The nanobody covered a patch of its target, a SnoaL-like domain-containing protein from Mycobacterium, where a helical face meets neighboring strands and loops. All structures and effects described here came from computation, not from experiment.

Target sequence: MNHLRVTDVLYELVFSCERTIEELVDAYFADDYEHRINGTVQTRGEFAAMARAARSNIVEGTATTLDEFWVGDCYAERHVLEVTRRDGSTGRTEVYIIGQYAADGRFARLNEAGVEVPSS

Starting nanobody: QVQLQESGGGLVQAGGSLRLSCAASGSTLSKYITTWYRQAPGKQREWVATMDYDGTVDYASSVEGRFTLSRDNAKNTVYLQMNSLKPEDTAVYYCNLYDNYINYWGQGTQVTVSS

Residues are numbered sequentially along each chain, not by an antibody scheme. The nanobody's CDR1, CDR2 and framework lay against the helical face, where framework Tyr37 hydrogen-bonded to target Glu46 and Trp47 packed on target Gly45 and Glu46. CDR3 reached over to the strands. Each trial mutated the current lead, the best design up to that point, and was compared with it.

Trial 1 made Y53K in CDR2, where the tyrosine had packed on target Ala53 and Asn57. The mutation was predicted to be roughly neutral and was not kept. Lysine still touched Asn57 but brought its charge close to target Arg85. Elsewhere, binder Asp52 gained a hydrogen bond to target Ser56 and binder Asp54 a salt bridge to target Arg86, so gains and losses may have cancelled.

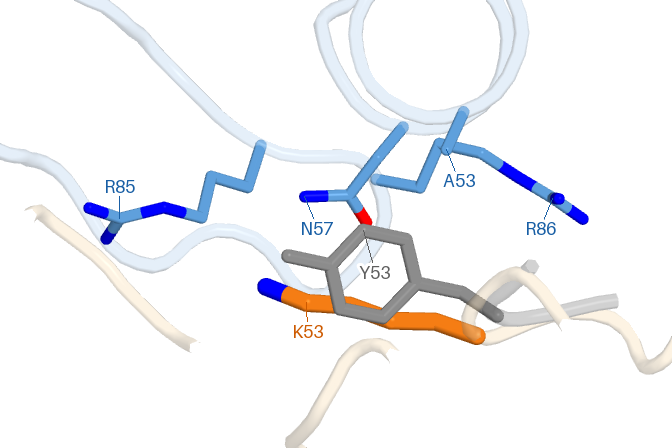
Y53K near target Ala53, Asn57, Arg85 and Arg86, with the old side chain gray, the new one orange and target residues blue. Throughout, dashed lines are the polar contacts of just the one model drawn; the description keeps to bonds found in a majority of the models.

Trial 2 tested T50I at a CDR2 threonine that rested on target Ala49. The change had little effect on predicted binding, and the lead stood. Isoleucine only grazed Ala49, while binder Tyr98 picked up target Ile37. Extra hydrophobic bulk apparently found little to pack against here.

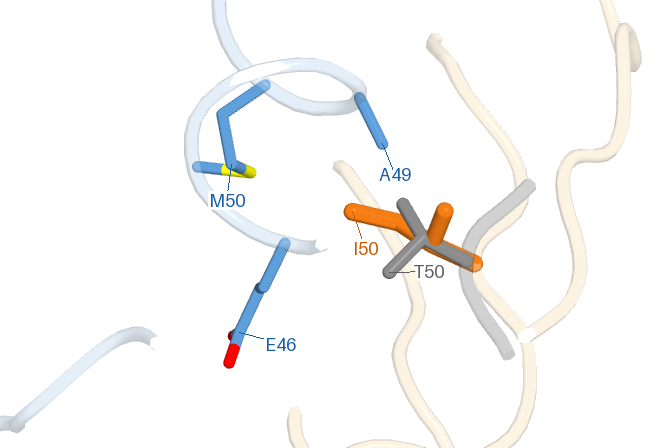
T50I beside target Glu46, Ala49 and Met50.

Trial 3 replaced the same threonine, over target Ala49, with lysine. In the T50K variant, predicted recognition of the target was far poorer. No reliable complex emerged. A long, charged side chain probably could not be housed where the uncharged threonine and isoleucine had fitted.

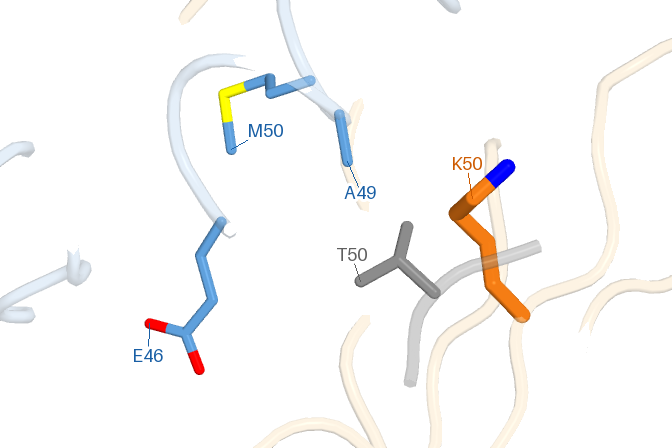
T50K with target Glu46, Ala49 and Met50.

Trial 4 introduced Y101V in CDR3. The tyrosine had packed on target Ile37, Asn38, Thr93, Glu112, Ala113 and Gly114, with a hydrogen bond to Glu112 and a backbone one to Asn38. The variant was predicted to be a much worse binder, and its position on the target was uncertain. Valine was presumably too short to fill the site, and its side chain cannot hydrogen-bond.

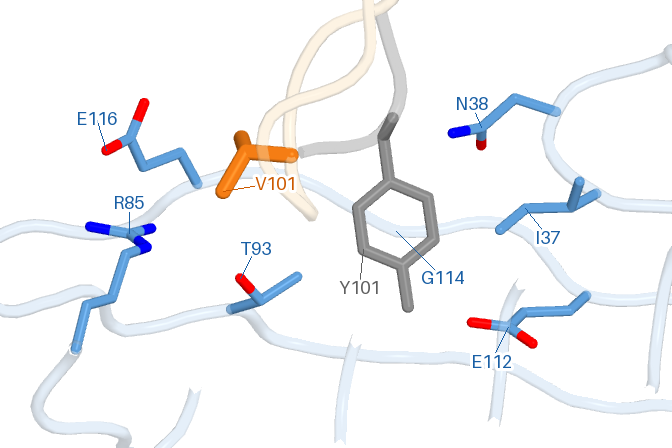
Y101V among target Ile37, Asn38, Thr93, Glu112 and Gly114.

Trial 5 made I33F in CDR1, where isoleucine sat against target Met50 and Ala53. The change hurt predicted binding and left no dependable pose. A rigid ring may have been too large for the space against the helix.

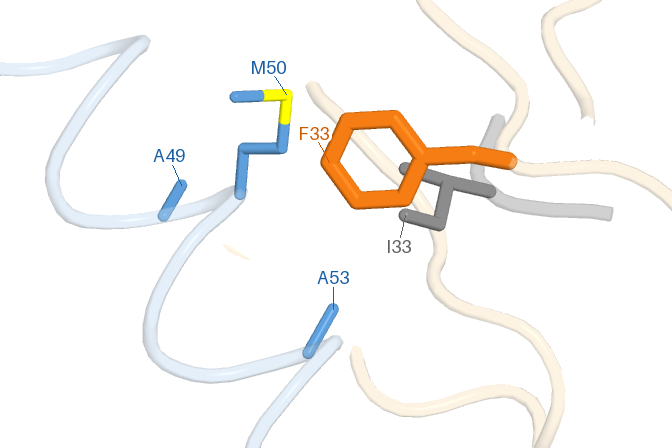
I33F facing target Ala49, Met50 and Ala53.

Trial 6 combined I33V/D58G. Binder Ile33 had touched target Met50 and Ala53, while Asp58 in CDR2 had packed on target Ala49 and formed a salt bridge with Arg52. Modelled recognition was intact, and the lead was unchanged. Valine kept only Met50, and glycine made no lasting contact. The salt bridge therefore seemed dispensable, at least in this pairing.

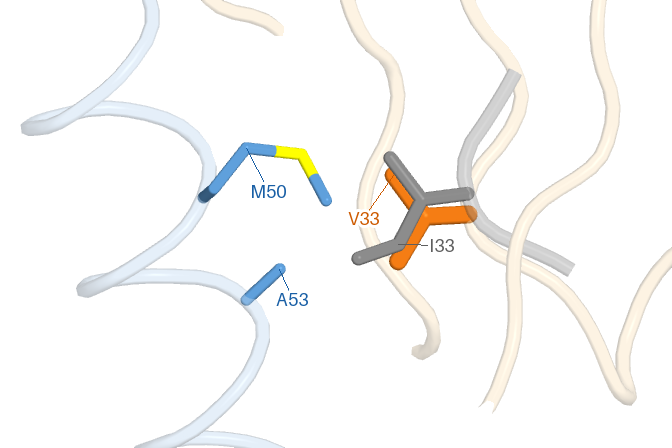
I33V next to target Met50 and Ala53.

Trial 7 paired T50K/Y98M, replacing the threonine on target Ala49 and a CDR3 tyrosine on target Met50. The computed verdict was a far weaker binder, without a trustworthy pose. T50K had done similar damage alone, so little could be learned about methionine at position 98.

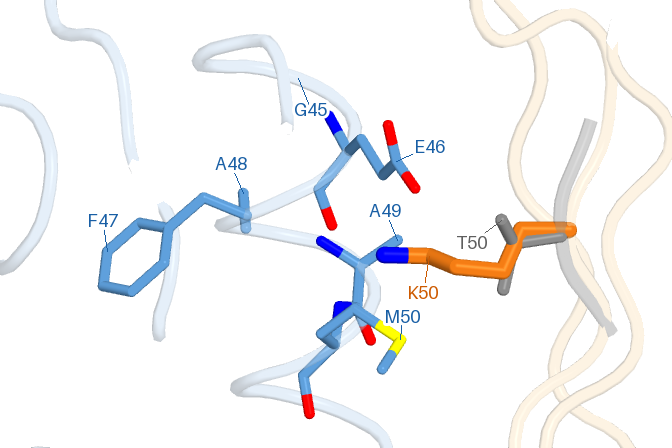
T50K near target Glu46, Ala49 and Met50, with the variant laid onto the earlier design's pose.

Trial 8 tested T35V at a CDR1 threonine that only brushed target Glu46. The change helped predicted binding, and the variant became the current lead. Valine has nearly the same shape, with a methyl in place of the hydroxyl, and it touched Glu46 just as lightly. The contacts did not explain the gain.

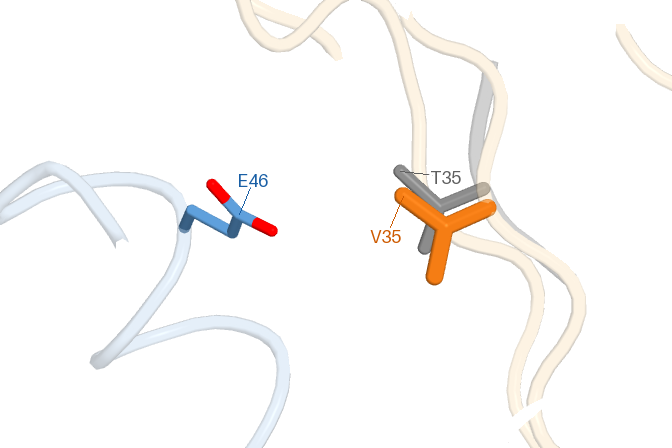
T35V beside target Glu46.

Trial 9 added T50I/Y101V to the new lead, altering the contact with target Ala49 and the tyrosine bonded to target Asn38 and Glu112. Predicted recognition was far poorer, and no convincing complex formed. The earlier single mutations pointed to Y101V as the likely cause.

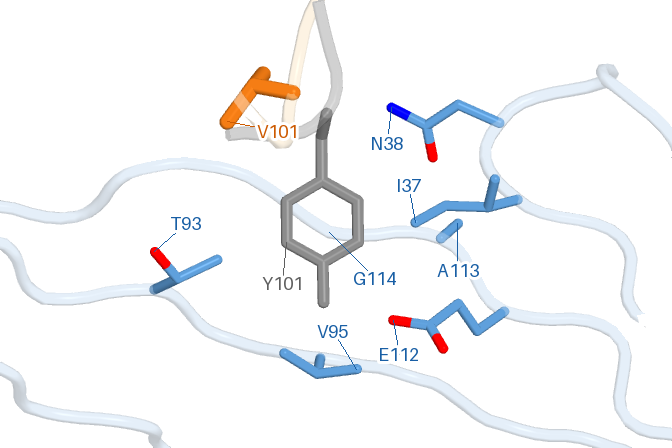
Y101V near target Ile37, Asn38, Val95 and Glu112, with the variant superimposed on the earlier design's pose.

Trial 10 made Y53M, again replacing the ring on target Ala53 and Asn57. This was probably a neutral change in modelled affinity, and it was set aside. Methionine kept Asn57, although binder Thr50 lost its packing on target Ala49. As with lysine, a flexible, unbranched chain seemed an adequate substitute for the ring.

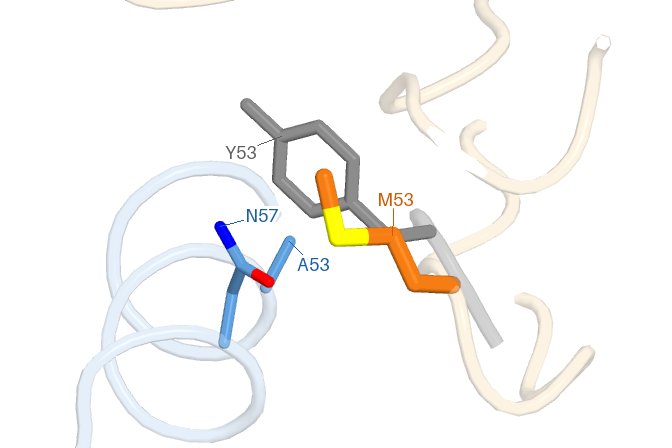
Y53M with target Ala53 and Asn57.

Trial 11 introduced D58K at the aspartate that touched target Ala49 and paired with Arg52. The change severely hurt predicted binding, and the nanobody could not be placed with confidence. Since glycine had been tolerated here, repulsion between lysine and Arg52 was a likelier cause than the missing salt bridge.

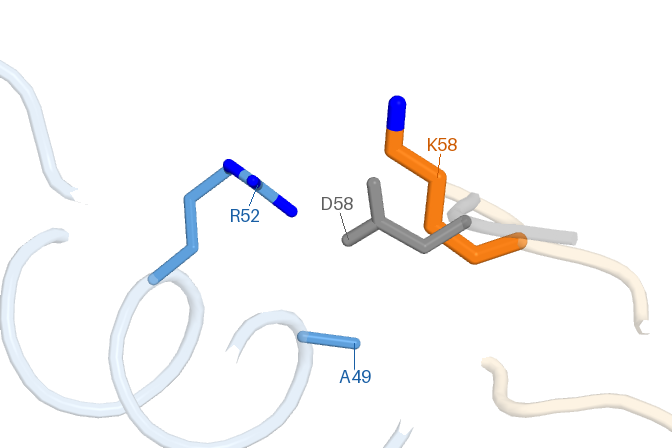
D58K opposite target Ala49 and Arg52.

Trial 12 combined Y101L/N103L in CDR3. The tyrosine had lain across the target's strands and bonded to Glu112, whereas the asparagine had scarcely reached target Thr40. Modelled recognition was much poorer, with no reliable pose. Losing the tyrosine could have accounted for this, but neither leucine was tested alone.

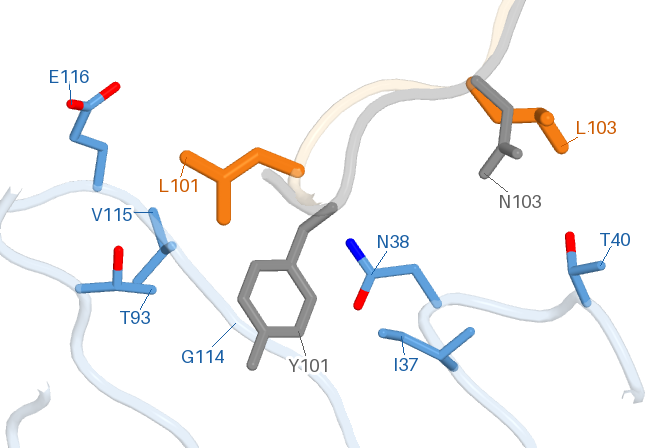
Y101L/N103L near target Ile37, Asn38, Thr40 and Thr93, with the variant laid onto the earlier design's pose.

Trial 13 tested Y53I at the tyrosine over target Ala53 and Asn57. The variant was expected to bind far worse and had no well-defined placement. Unlike tyrosine, lysine and methionine, isoleucine branches right next to the backbone, which may have crowded the helix or strained CDR2.

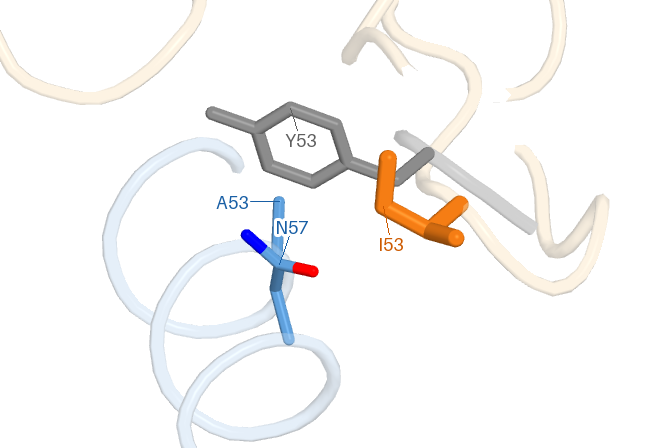
Y53I beside target Ala53 and Asn57.

Trial 14 made N103R at the asparagine that lightly touched target Thr40. The change improved predicted binding and was carried forward, giving T35V/N103R as the current lead. Arginine both packed on Thr40 and hydrogen-bonded to it, while binder Tyr53 lost contact with target Ala53. The longer side chain probably spanned a gap that asparagine had left open.

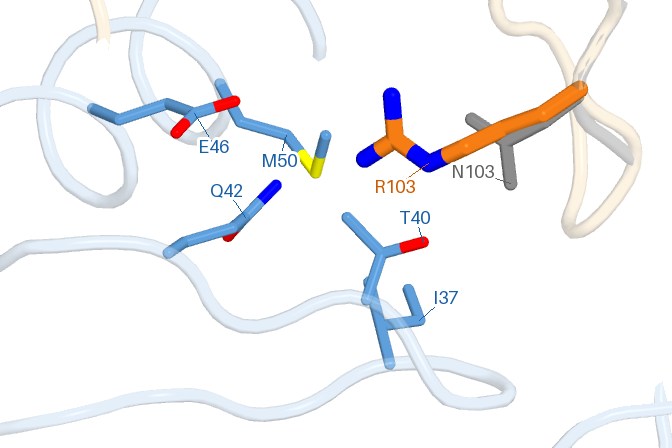
N103R with target Ile37, Thr40, Gln42, Glu46 and Met50.

Trial 15 introduced Y101M at the tyrosine that packed on the target's strands and bonded to Asn38 and Glu112. In this variant, predicted recognition was far poorer. Methionine still reached Ile37, Glu112 and Gly114, but both hydrogen bonds were gone, as was the packing on Asn38, Thr93 and Ala113. A flexible chain apparently could not replace the broad ring and its polar tip.

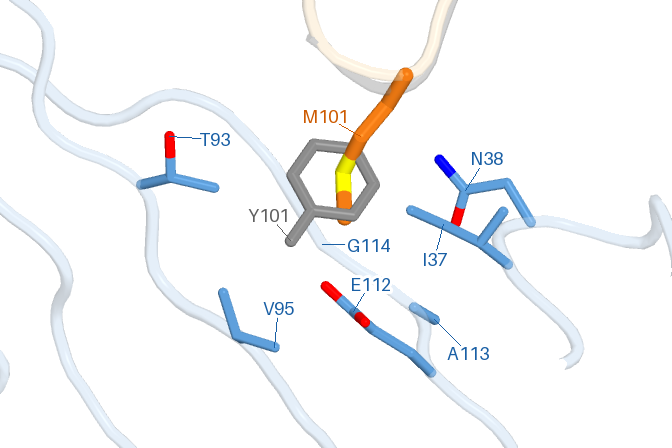
Y101M among target Ile37, Asn38, Thr93, Glu112 and Gly114.

Trial 16 tested Y101F, removing only the hydroxyl from the tyrosine bonded to target Glu112. The result was predicted to be a much weaker binder. Phenylalanine preserved the packing and the backbone bond to Asn38, and also touched Val95, but lost the hydrogen bond to Glu112. This suggested that filling the site was not enough and that the hydroxyl itself was critical.

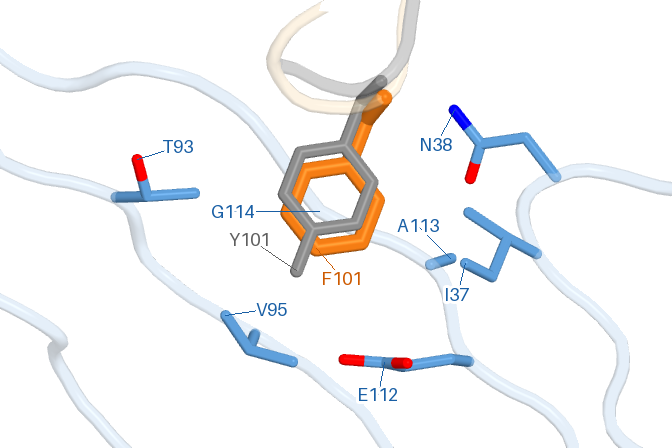
Y101F among target Ile37, Asn38, Val95, Glu112 and Gly114.

Trial 17 made Y98W at the CDR3 tyrosine that rested on target Met50. The change greatly weakened predicted binding. Tryptophan packed on target Ile37 and Thr40 instead, and binder Tyr53 regained target Ala53. The larger ring may not have fitted against Met50, and the new contacts evidently did not compensate.

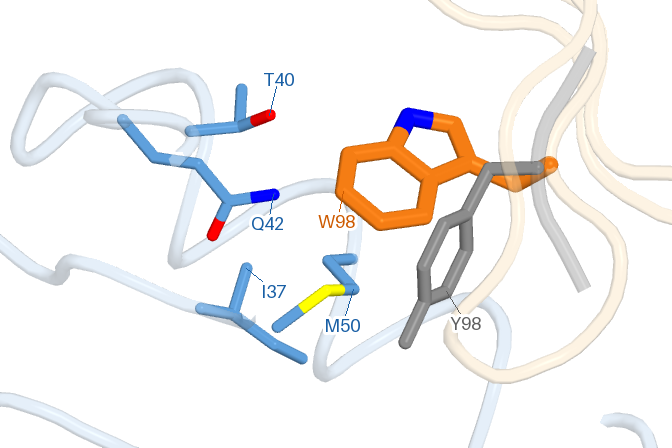
Y98W near target Ile37, Thr40, Gln42 and Met50.

Trial 18 combined V35T/D52A, restoring the original threonine where valine had grazed target Glu46 and replacing a CDR2 aspartate that packed on target Ala53. Predicted recognition was better, and D52A/N103R became the current lead. Both new residues kept the old contacts, and binder Ile33 regained packing on target Met50. Alanine may have suited the nonpolar Ala53 better than a charged carboxylate did, but the two mutations were not separated, so neither could be credited alone.

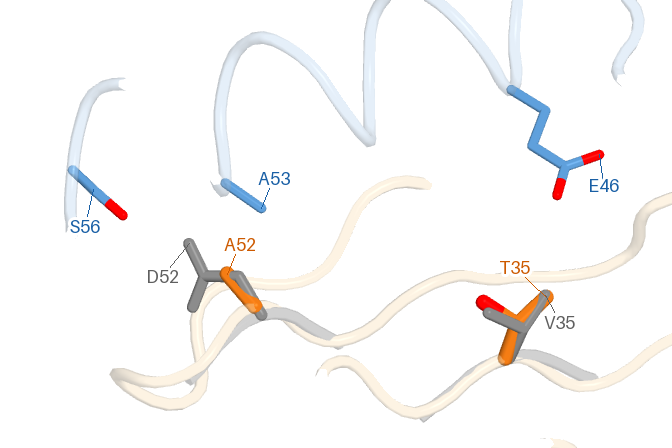
V35T/D52A with target Glu46, Ala53 and Ser56.

Trial 19 tested N100S at a CDR3 asparagine that hydrogen-bonded to target Thr93. The mutation was computed to be about neutral and was not adopted. Serine packed on target Glu116 and hydrogen-bonded to it instead, so one polar contact seemed to substitute for another.

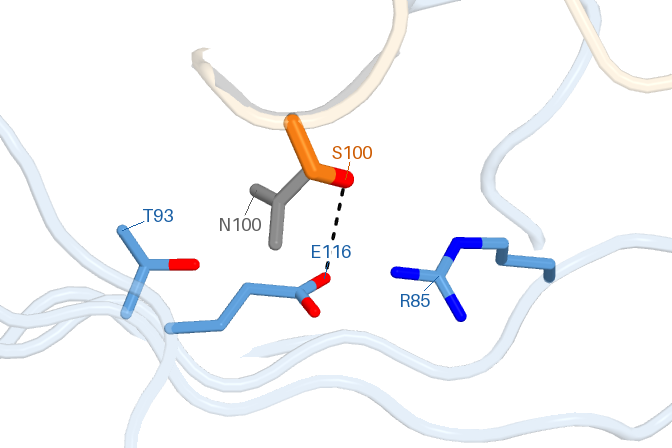
N100S near target Arg85, Thr93 and Glu116.

The best design overall was the lead from trial 18, which differed from the start by D52A/N103R. Its interface was modelled with confidence, and it was predicted to bind far better than the starting nanobody.

Final nanobody: QVQLQESGGGLVQAGGSLRLSCAASGSTLSKYITTWYRQAPGKQREWVATMAYDGTVDYASSVEGRFTLSRDNAKNTVYLQMNSLKPEDTAVYYCNLYDNYIRYWGQGTQVTVSS

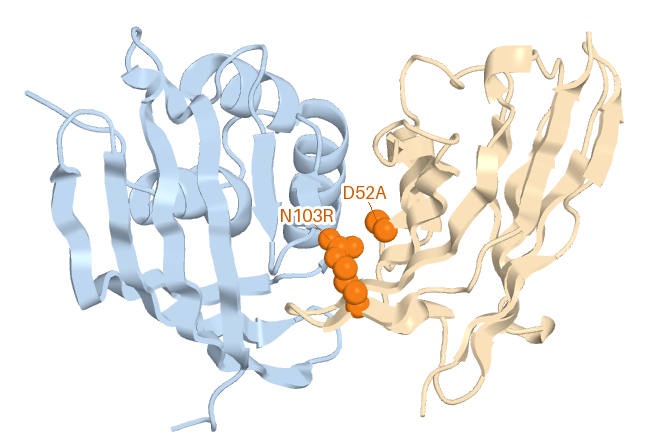
The whole final complex, with the target pale blue, the binder pale orange and the side chains that differ from the start shown as orange spheres.

On the target's strands, the predictions favored tyrosine at binder position 101 above all, with its ring packed between Ile37 and Gly114 and its hydroxyl available to Glu112. Every replacement tried there, even phenylalanine, cost heavily. They also favored arginine at 103 to reach target Thr40, and accepted either asparagine or serine as a small polar residue at 100.

Along the helical face, the predictions favored modest, uncharged side chains: isoleucine or valine at binder position 33 against target Met50, threonine or isoleucine at 50 over Ala49 and, less certainly, alanine at 52 against Ala53. Tyr98 suited target Met50, and position 53 accepted tyrosine or a long, unbranched chain beside Asn57. Framework Tyr37 and Trp47 held their contacts around target Glu46 but were never varied. The choices to avoid were larger rings at 33 and 98, isoleucine at 53, lysine at 50, and a positive charge at 58 facing target Arg52.